# Designing a nanobody against a helix-turn-helix protein

The target was a helix-turn-helix DNA binding domain protein from unclassified Caudoviricetes.

Target sequence: MAEHNAPLTPARLEKRRELVAAKVTLNGERAVIGGVRNAFATVTSLESGLSCEWAWETVERIVKRDGKFKS

Starting nanobody, numbered sequentially: QVQLQESGGGLVQAGGSLRLSCAASGSISSDDEMGWYRQAPGKQREFVAISRNGHTLYAGSVKGRFTISRDNAKNTVYLQMNSLEPEDTAVYYCNVNKDYDRYWGQGTQVTVSA

Computed backbone of the complex, before any changes:
Amino acid sequence: MAEHNAPLTPARLEKRRELVAAKVTLNGERAVIGGVRNAFATVTSLESGLSCEWAWETVERIVKRDGKFKS
Amino acid sequence: QVQLQESGGGLVQAGGSLRLSCAASGSISSDDEMGWYRQAPGKQREFVAISRNGHTLYAGSVKGRFTISRDNAKNTVYLQMNSLEPEDTAVYYCNVNKDYDRYWGQGTQVTVSA
């Protein structure tokens, strides 16, 4: 399986830490973004435990556009 | 450890259907998440569908066309793909999320021709 492998610099890590503070929902439930050191972000529902991986570029784009991540 | 084997990929014309299967070895319960991701050439892997304890979630691009199901007695998850489009062409990967660990299959190729 191929992954996008841009280097995880300190600046990129700090940006991800800012993203995880965003308000997020998954399937209408409160959720959290995690995996700041991983190749992909994880978005996990606090209610159902459903958890999916998203490319960090996708999470960044949606949060910057909408001020939150919603799927 | 969990080992995954996908099957059911192939070549299909647009508008057609395929059903993917993924059998898991090892100890899997209904609390473990099973699902599907896909990756087209030159693109990042993207979420398709996941299932855990009767809850399901679909990517917006496939909702209404794809259906995930699972047979917990067989440790198997399925993806019924209807109304296929050329943009669905990708390698489809089975995924299990167990105890905060993710396990991946080797993938099965789906090719949708115009």
């Amino acid at each position: 399986m191929a992954e996008h492998n841009a280097p995880l610099t300190p600046a990129r890590l700090e940006k991800r830490r800012e993203l995880v503070a965003a308000k997020v929902t998954l399937n209408g439930e409160r959720a959290v973004i995690g995996g700041v050191r991983n190749a992909f972000a994880t978005v996990t529902s606090l209610e159902s435990g459903l958890s999916c991986e998203w490319a960090w570029e996708t999470v960044e784009r949606i949060v910057k556009r909408d001020g939150k991540f919603k799927s | 450890q969990v080992q995954l084997q996908e099957s059911g990929g192939g070549l299909v014309q647009a508008g057609g259907s395929l059903r993917l299967s993924c059998a898991a070895s090892g100890s899997i319960s209904s609390d473990d998440e099973m699902g599907w991701y896909r990756q087209a050439p030159g693109k990042q892997r993207e979420f398709v569908a996941i299932s855990r304890n009767g809850h399901t979630l679909y990517a917006g691009s496939v909702k209404g066309r794809f259906t995930i199901s699972r047979d917990n007695a067989k440790n198997t998850v399925y993806l019924q793909m209807n109304s296929l489009e050329p943009e669905d062409t990708a390698v489809y990967y089975c995924n299990v999320n167990k105890d905060y660990d993710r396990y991946w299959g080797q993938g099965t190729q789906v090719t949708v021709s115009a």

Every structure here was computed, and every gain, loss or tie is a prediction rather than a measurement.

## Candidate 1

I50V in CDR2 and Y100K in CDR3 improved predicted binding and became the baseline. The smaller valine kept isoleucine's contact with target L50, while position 100 had no steady contact before or after. Binder E33 and N97 gained hydrogen bonds to target S51, though binder R102 lost one to its backbone. Neither mutation can be credited alone.

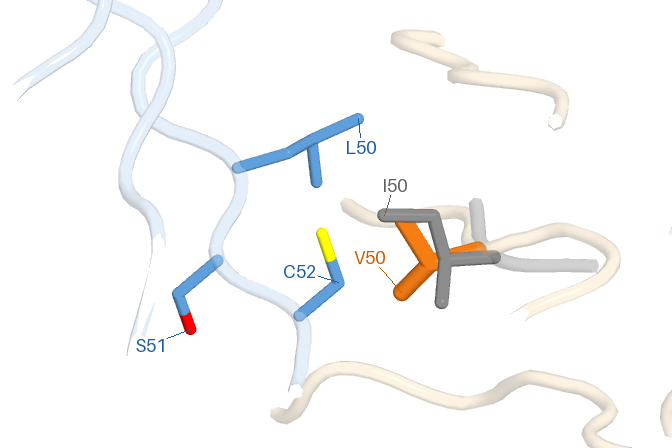
I50V near target L50, S51 and C52, with the old side chain gray, the new one orange and target residues blue. In every panel, a dashed line is a polar contact in that particular model; only those that persist from model to model count as bonds in the text.

## Candidate 2

L57H in CDR2 and R102S in CDR3 greatly reduced predicted binding. No reliable complex emerged. L57 had only grazed the target, but R102 had hydrogen-bonded to target S51 and formed a salt bridge with target E53. Short, neutral serine cannot replace that charge pairing, a plausible cause.

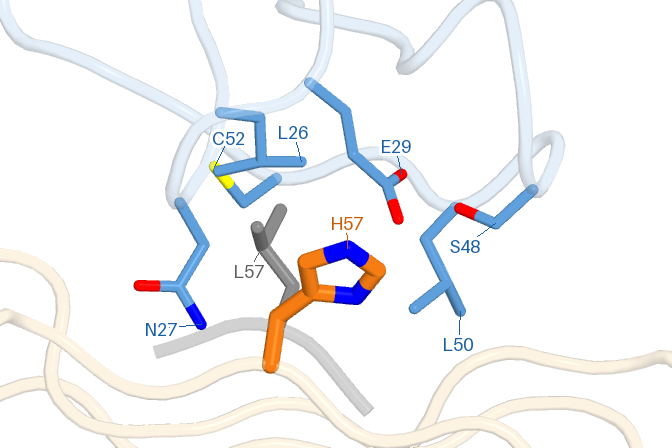
L57H with target L26, N27, E29, S48, L50 and C52.

## Candidate 3

With T56I and L57V in CDR2, the nanobody was expected to be a weaker binder. I56 gained a backbone hydrogen bond to target N27, and V57 nestled against target L26, N27 and L50. However, binder E33 and N97 lost hydrogen bonds to target S51, which may have outweighed those gains.

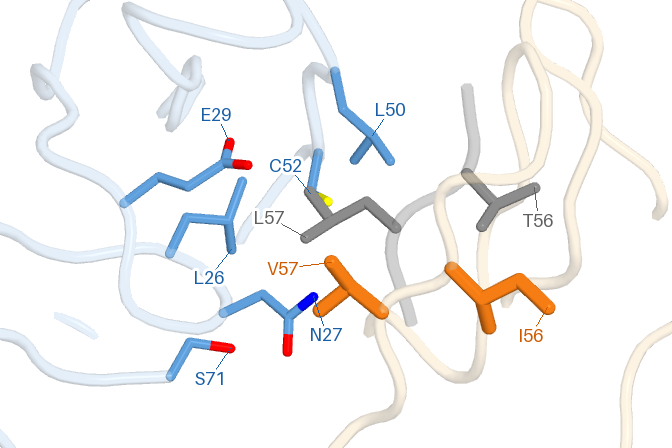
L57V and T56I with target L26, N27, E29, L50 and C52.

## Candidate 4

S51W and R52I in CDR2 were predicted to weaken binding sharply. Both original residues had lightly brushed target L50, and the variant could not be placed with confidence. Those slight contacts explain little, though tryptophan may have been too bulky.

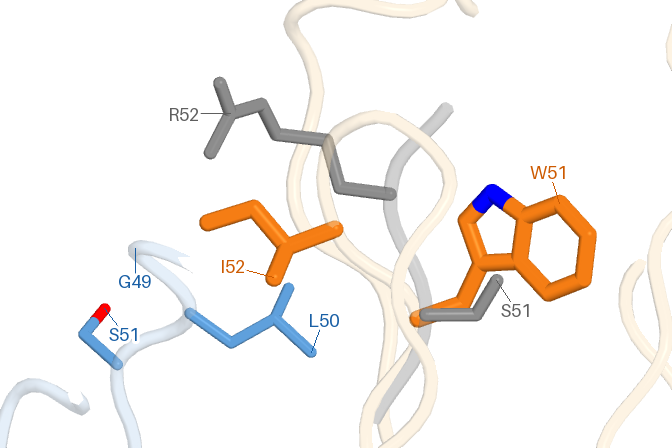
R52I and S51W laid onto the baseline pose beside target G49, L50 and S51.

## Candidate 5

S51L and R52I in CDR2, plus R102F in CDR3, ranked far lower. Again there was no dependable pose. Three polar side chains had become hydrophobic, and phenylalanine had no charge to pair with target E53.

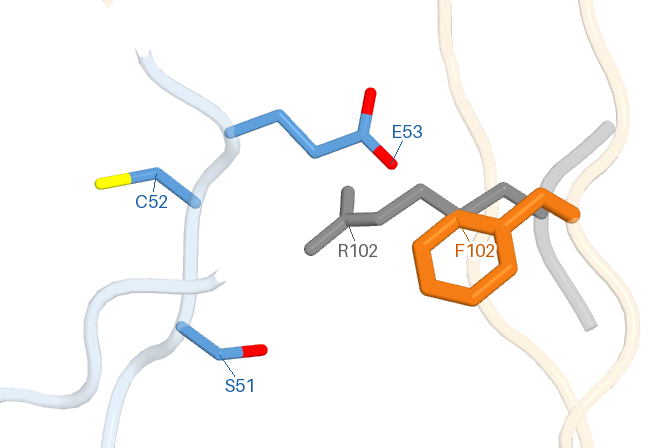
R102F laid onto the baseline pose beside target S51, C52 and E53.

## Candidate 6

A59F in CDR2 and D99G in CDR3 were predicted to strengthen binding, and both were carried forward. Alanine had only skimmed target N27, whereas phenylalanine reached target W54 and helical T58. Position 99 had no steady contact either way, so burying the new ring against tryptophan is the likelier explanation. Binder R52 and K63 also settled against target L50 and N27, respectively, while two hydrogen bonds to target S51 disappeared.

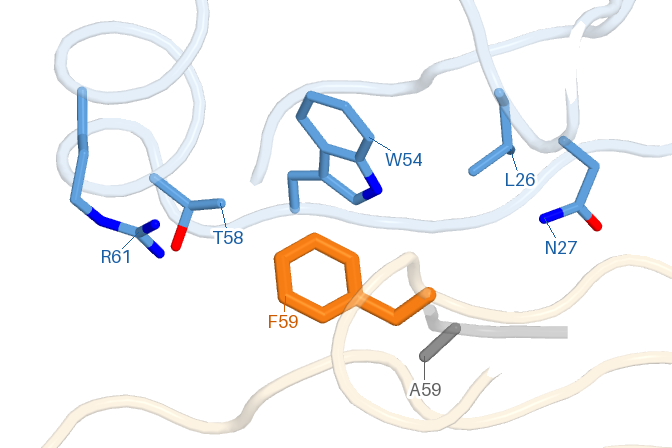
A59F with target L26, N27, W54, T58 and R61.

## Candidate 7

E33F in CDR1 and V50I in CDR2 reduced predicted binding. Phenylalanine lay against target L50 and S51 but could not make glutamate's hydrogen bond to the S51 backbone. Isoleucine, although larger than valine, touched target L50 less. Both changes may have loosened the hold on this strand.

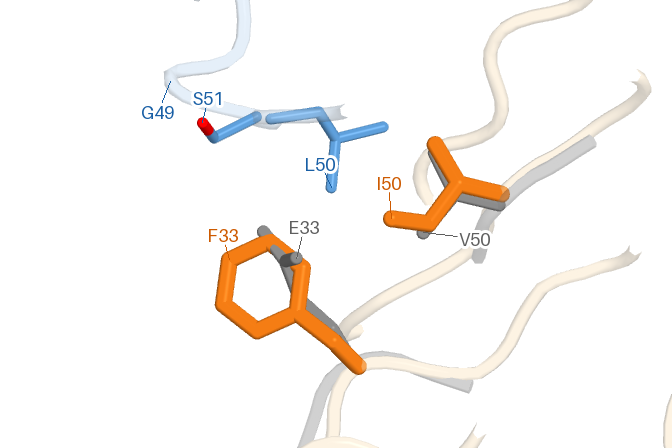
E33F and V50I with target G49, L50 and S51.

## Candidate 8

S51A, T56V and Y58V, all in CDR2, left predicted binding essentially unchanged, and the baseline stayed. Positions 51 and 56 remained marginal. Position 58 lost its backbone hydrogen bond to target N27, perhaps offset by a new one from binder R52 to the target S48 backbone.

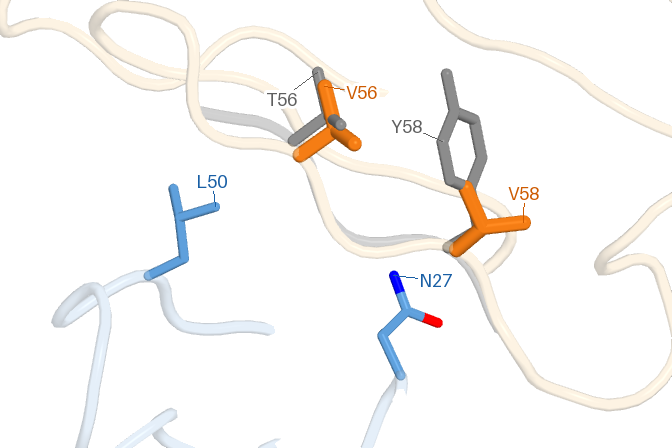
Y58V and T56V with target N27 and L50.

## Candidate 9

The variant with V50I and L57D in CDR2 and R102N in CDR3 was predicted to bind much more weakly. Its position on the target was uncertain. In this baseline, L57 sat against target L26, N27 and L50, a largely hydrophobic patch that probably disfavors aspartate. Asparagine also gave up the salt bridge to target E53.

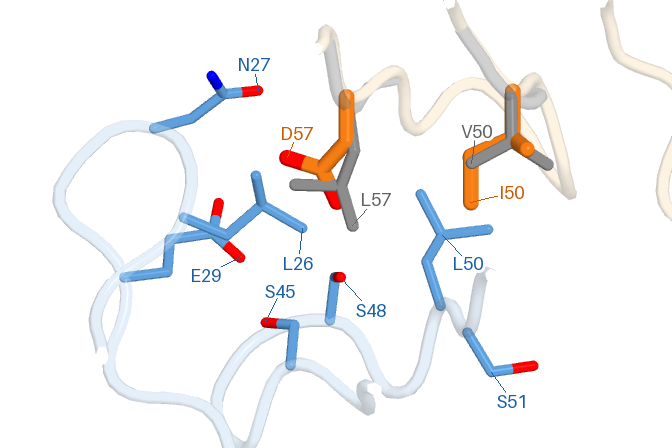
L57D and V50I laid onto the baseline pose near target L26, N27, E29, L50 and S51.

## Candidate 10

Predicted binding fell steeply with H55M, L57R and Y58V in CDR2. R57 formed a salt bridge with target E29 but abandoned leucine's patch. M55 kept target S48 and lost L50, while V58 lost the backbone bond to target N27. The new charge pair apparently could not repay those losses.

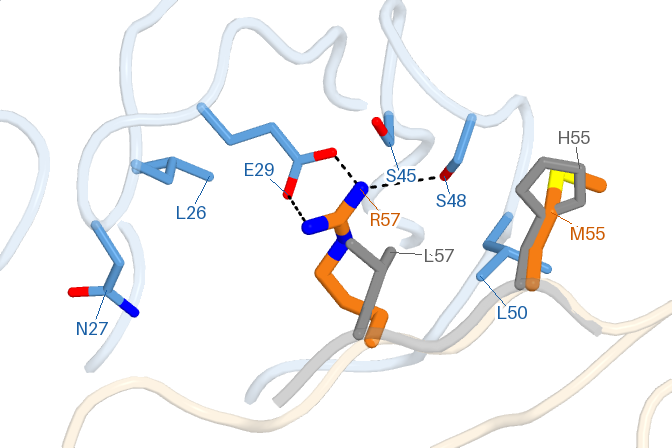
L57R and H55M with target L26, N27, E29, S48 and L50.

## Candidate 11

R52L and F59L in CDR2 gave what was expected to be a much weaker binder. L52 still contacted target L50 and added G49, but L59 no longer reached target W54 or T58. Losing the aromatic contact seems the clearer cause, although arginine may matter too.

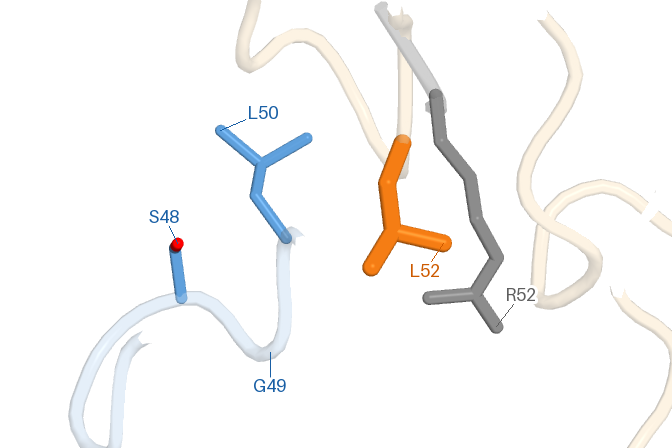
R52L with target S48, G49 and L50.

## Candidate 12

V50L and L57F in CDR2 ranked far lower. Binder position 50 traded target L50 for C52, and F57 left target L26 and N27 for E29 and C52 while keeping L50. Binder H55 also lost target L50. The larger side chains seemed to disturb an already close fit.

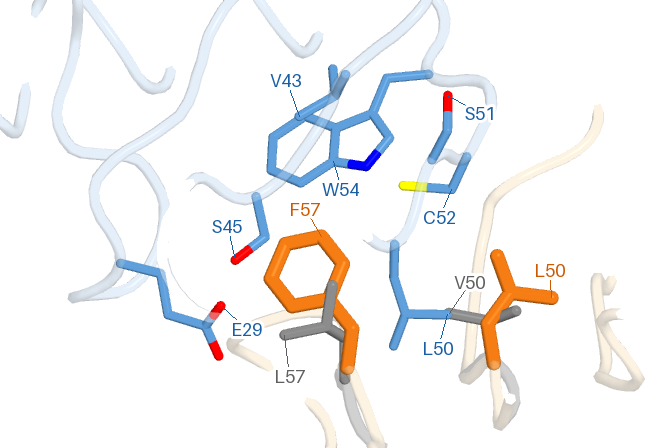
L57F and V50L with target E29, L50, S51, C52 and W54.

## Candidate 13

With S51G and T56N in CDR2 and N97Y in CDR3, the nanobody was predicted to bind more tightly and became the baseline. Positions 51 and 56 stayed peripheral. N97 had lacked a steady contact, but the longer tyrosine rested against target S51, and binder R52 gained a hydrogen bond to the target S48 backbone. Either could have helped.

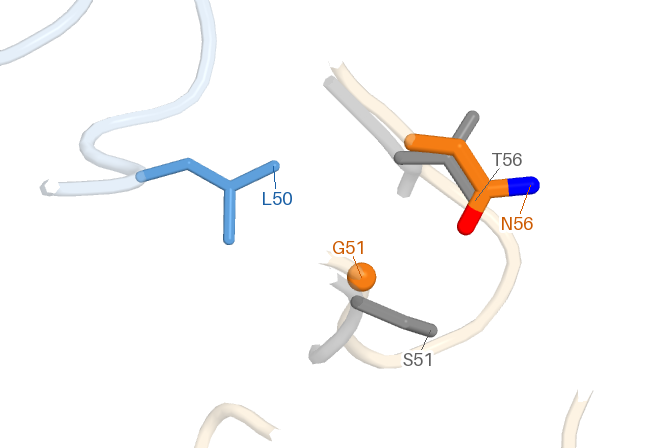
T56N and S51G with target L50.

## Candidate 14

G51Y and R52I in CDR2 strongly reduced predicted binding. No credible pose was found. Isoleucine cannot make arginine's hydrogen bond to the target S48 backbone, and tyrosine may have crowded the loop. Bulky residues at binder position 51 always came with R52I, so their effects remain entangled.

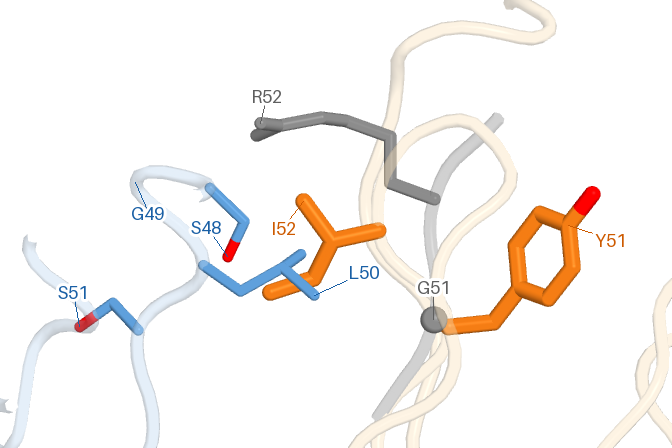
R52I and G51Y laid onto the baseline pose beside target S48, G49, L50 and S51.

## Candidate 15

E33F in CDR1, F59A in CDR2 and K100L in CDR3 were predicted to weaken binding severely. The complex could not be modelled reliably. K100 had no steady contact to lose, so the likelier costs were glutamate's bond to the target S51 backbone and the ring against target W54.

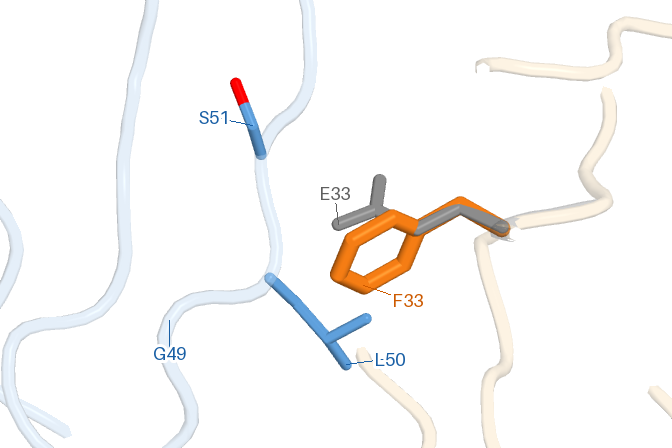
E33F laid onto the baseline pose beside target G49, L50 and S51.

## Candidate 16

E33D in CDR1, N56Y in CDR2 and R102Y in CDR3 ranked lower. The shorter aspartate lost the bond to the target S51 backbone, and position 56 stayed marginal. Y102 still leaned on target E53, but without arginine's salt bridge or its own bond to that backbone. These polar losses probably explain the drop.

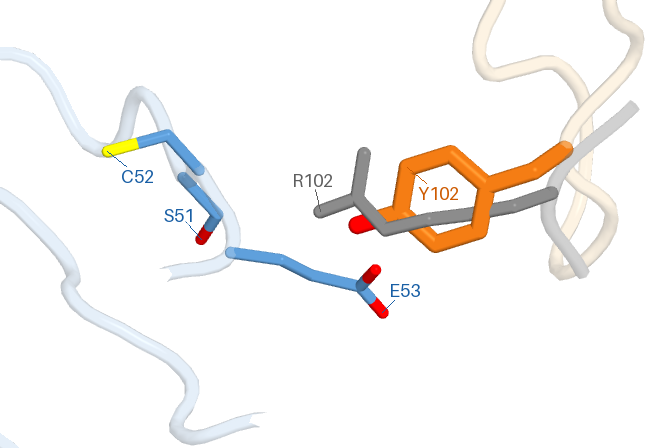
R102Y with target S51, C52 and E53.

## What the predictions favor

Candidate 13 was the best design, carrying I50V, S51G, T56N, A59F, N97Y, D99G and K100 in place of Y100. It ranked far higher than the start, with a moderately confident predicted interface.

Final sequence: QVQLQESGGGLVQAGGSLRLSCAASGSISSDDEMGWYRQAPGKQREFVAVGRNGHNLYFGSVKGRFTISRDNAKNTVYLQMNSLEPEDTAVYYCNVYKGKDRYWGQGTQVTVSA

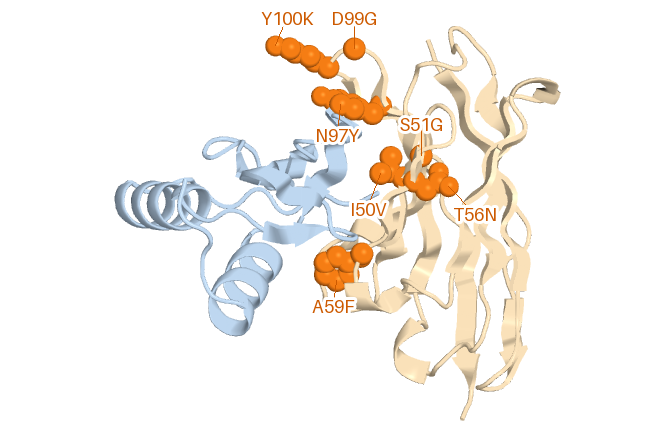
The final complex, with the target pale blue, the binder pale orange and changed side chains as orange spheres.

Mutations always came in groups, so individual preferences are inferences. The predictions favor a binder that follows the target strand from S48 to W54. Its polar anchors were binder E33 to the target S51 backbone, R52 to the S48 backbone, and R102 to both the S51 backbone and E53. Every candidate replacing one of them ranked lower. The unmutated framework contributed too, with binder Y37 and R45 engaging target E53, and F47 against target L26, C52 and W54.

Around those anchors, the models prefer closely fitted side chains: valine at binder position 50 against target L50, leucine at 57 against target L26, N27 and L50, phenylalanine at 59 against target W54 and T58, and probably tyrosine at 97 against target S51. They argue against larger residues at 50, bulk at 51, charged or aromatic residues at 57, shrinking 59, and trading the polar anchors for hydrophobic contact.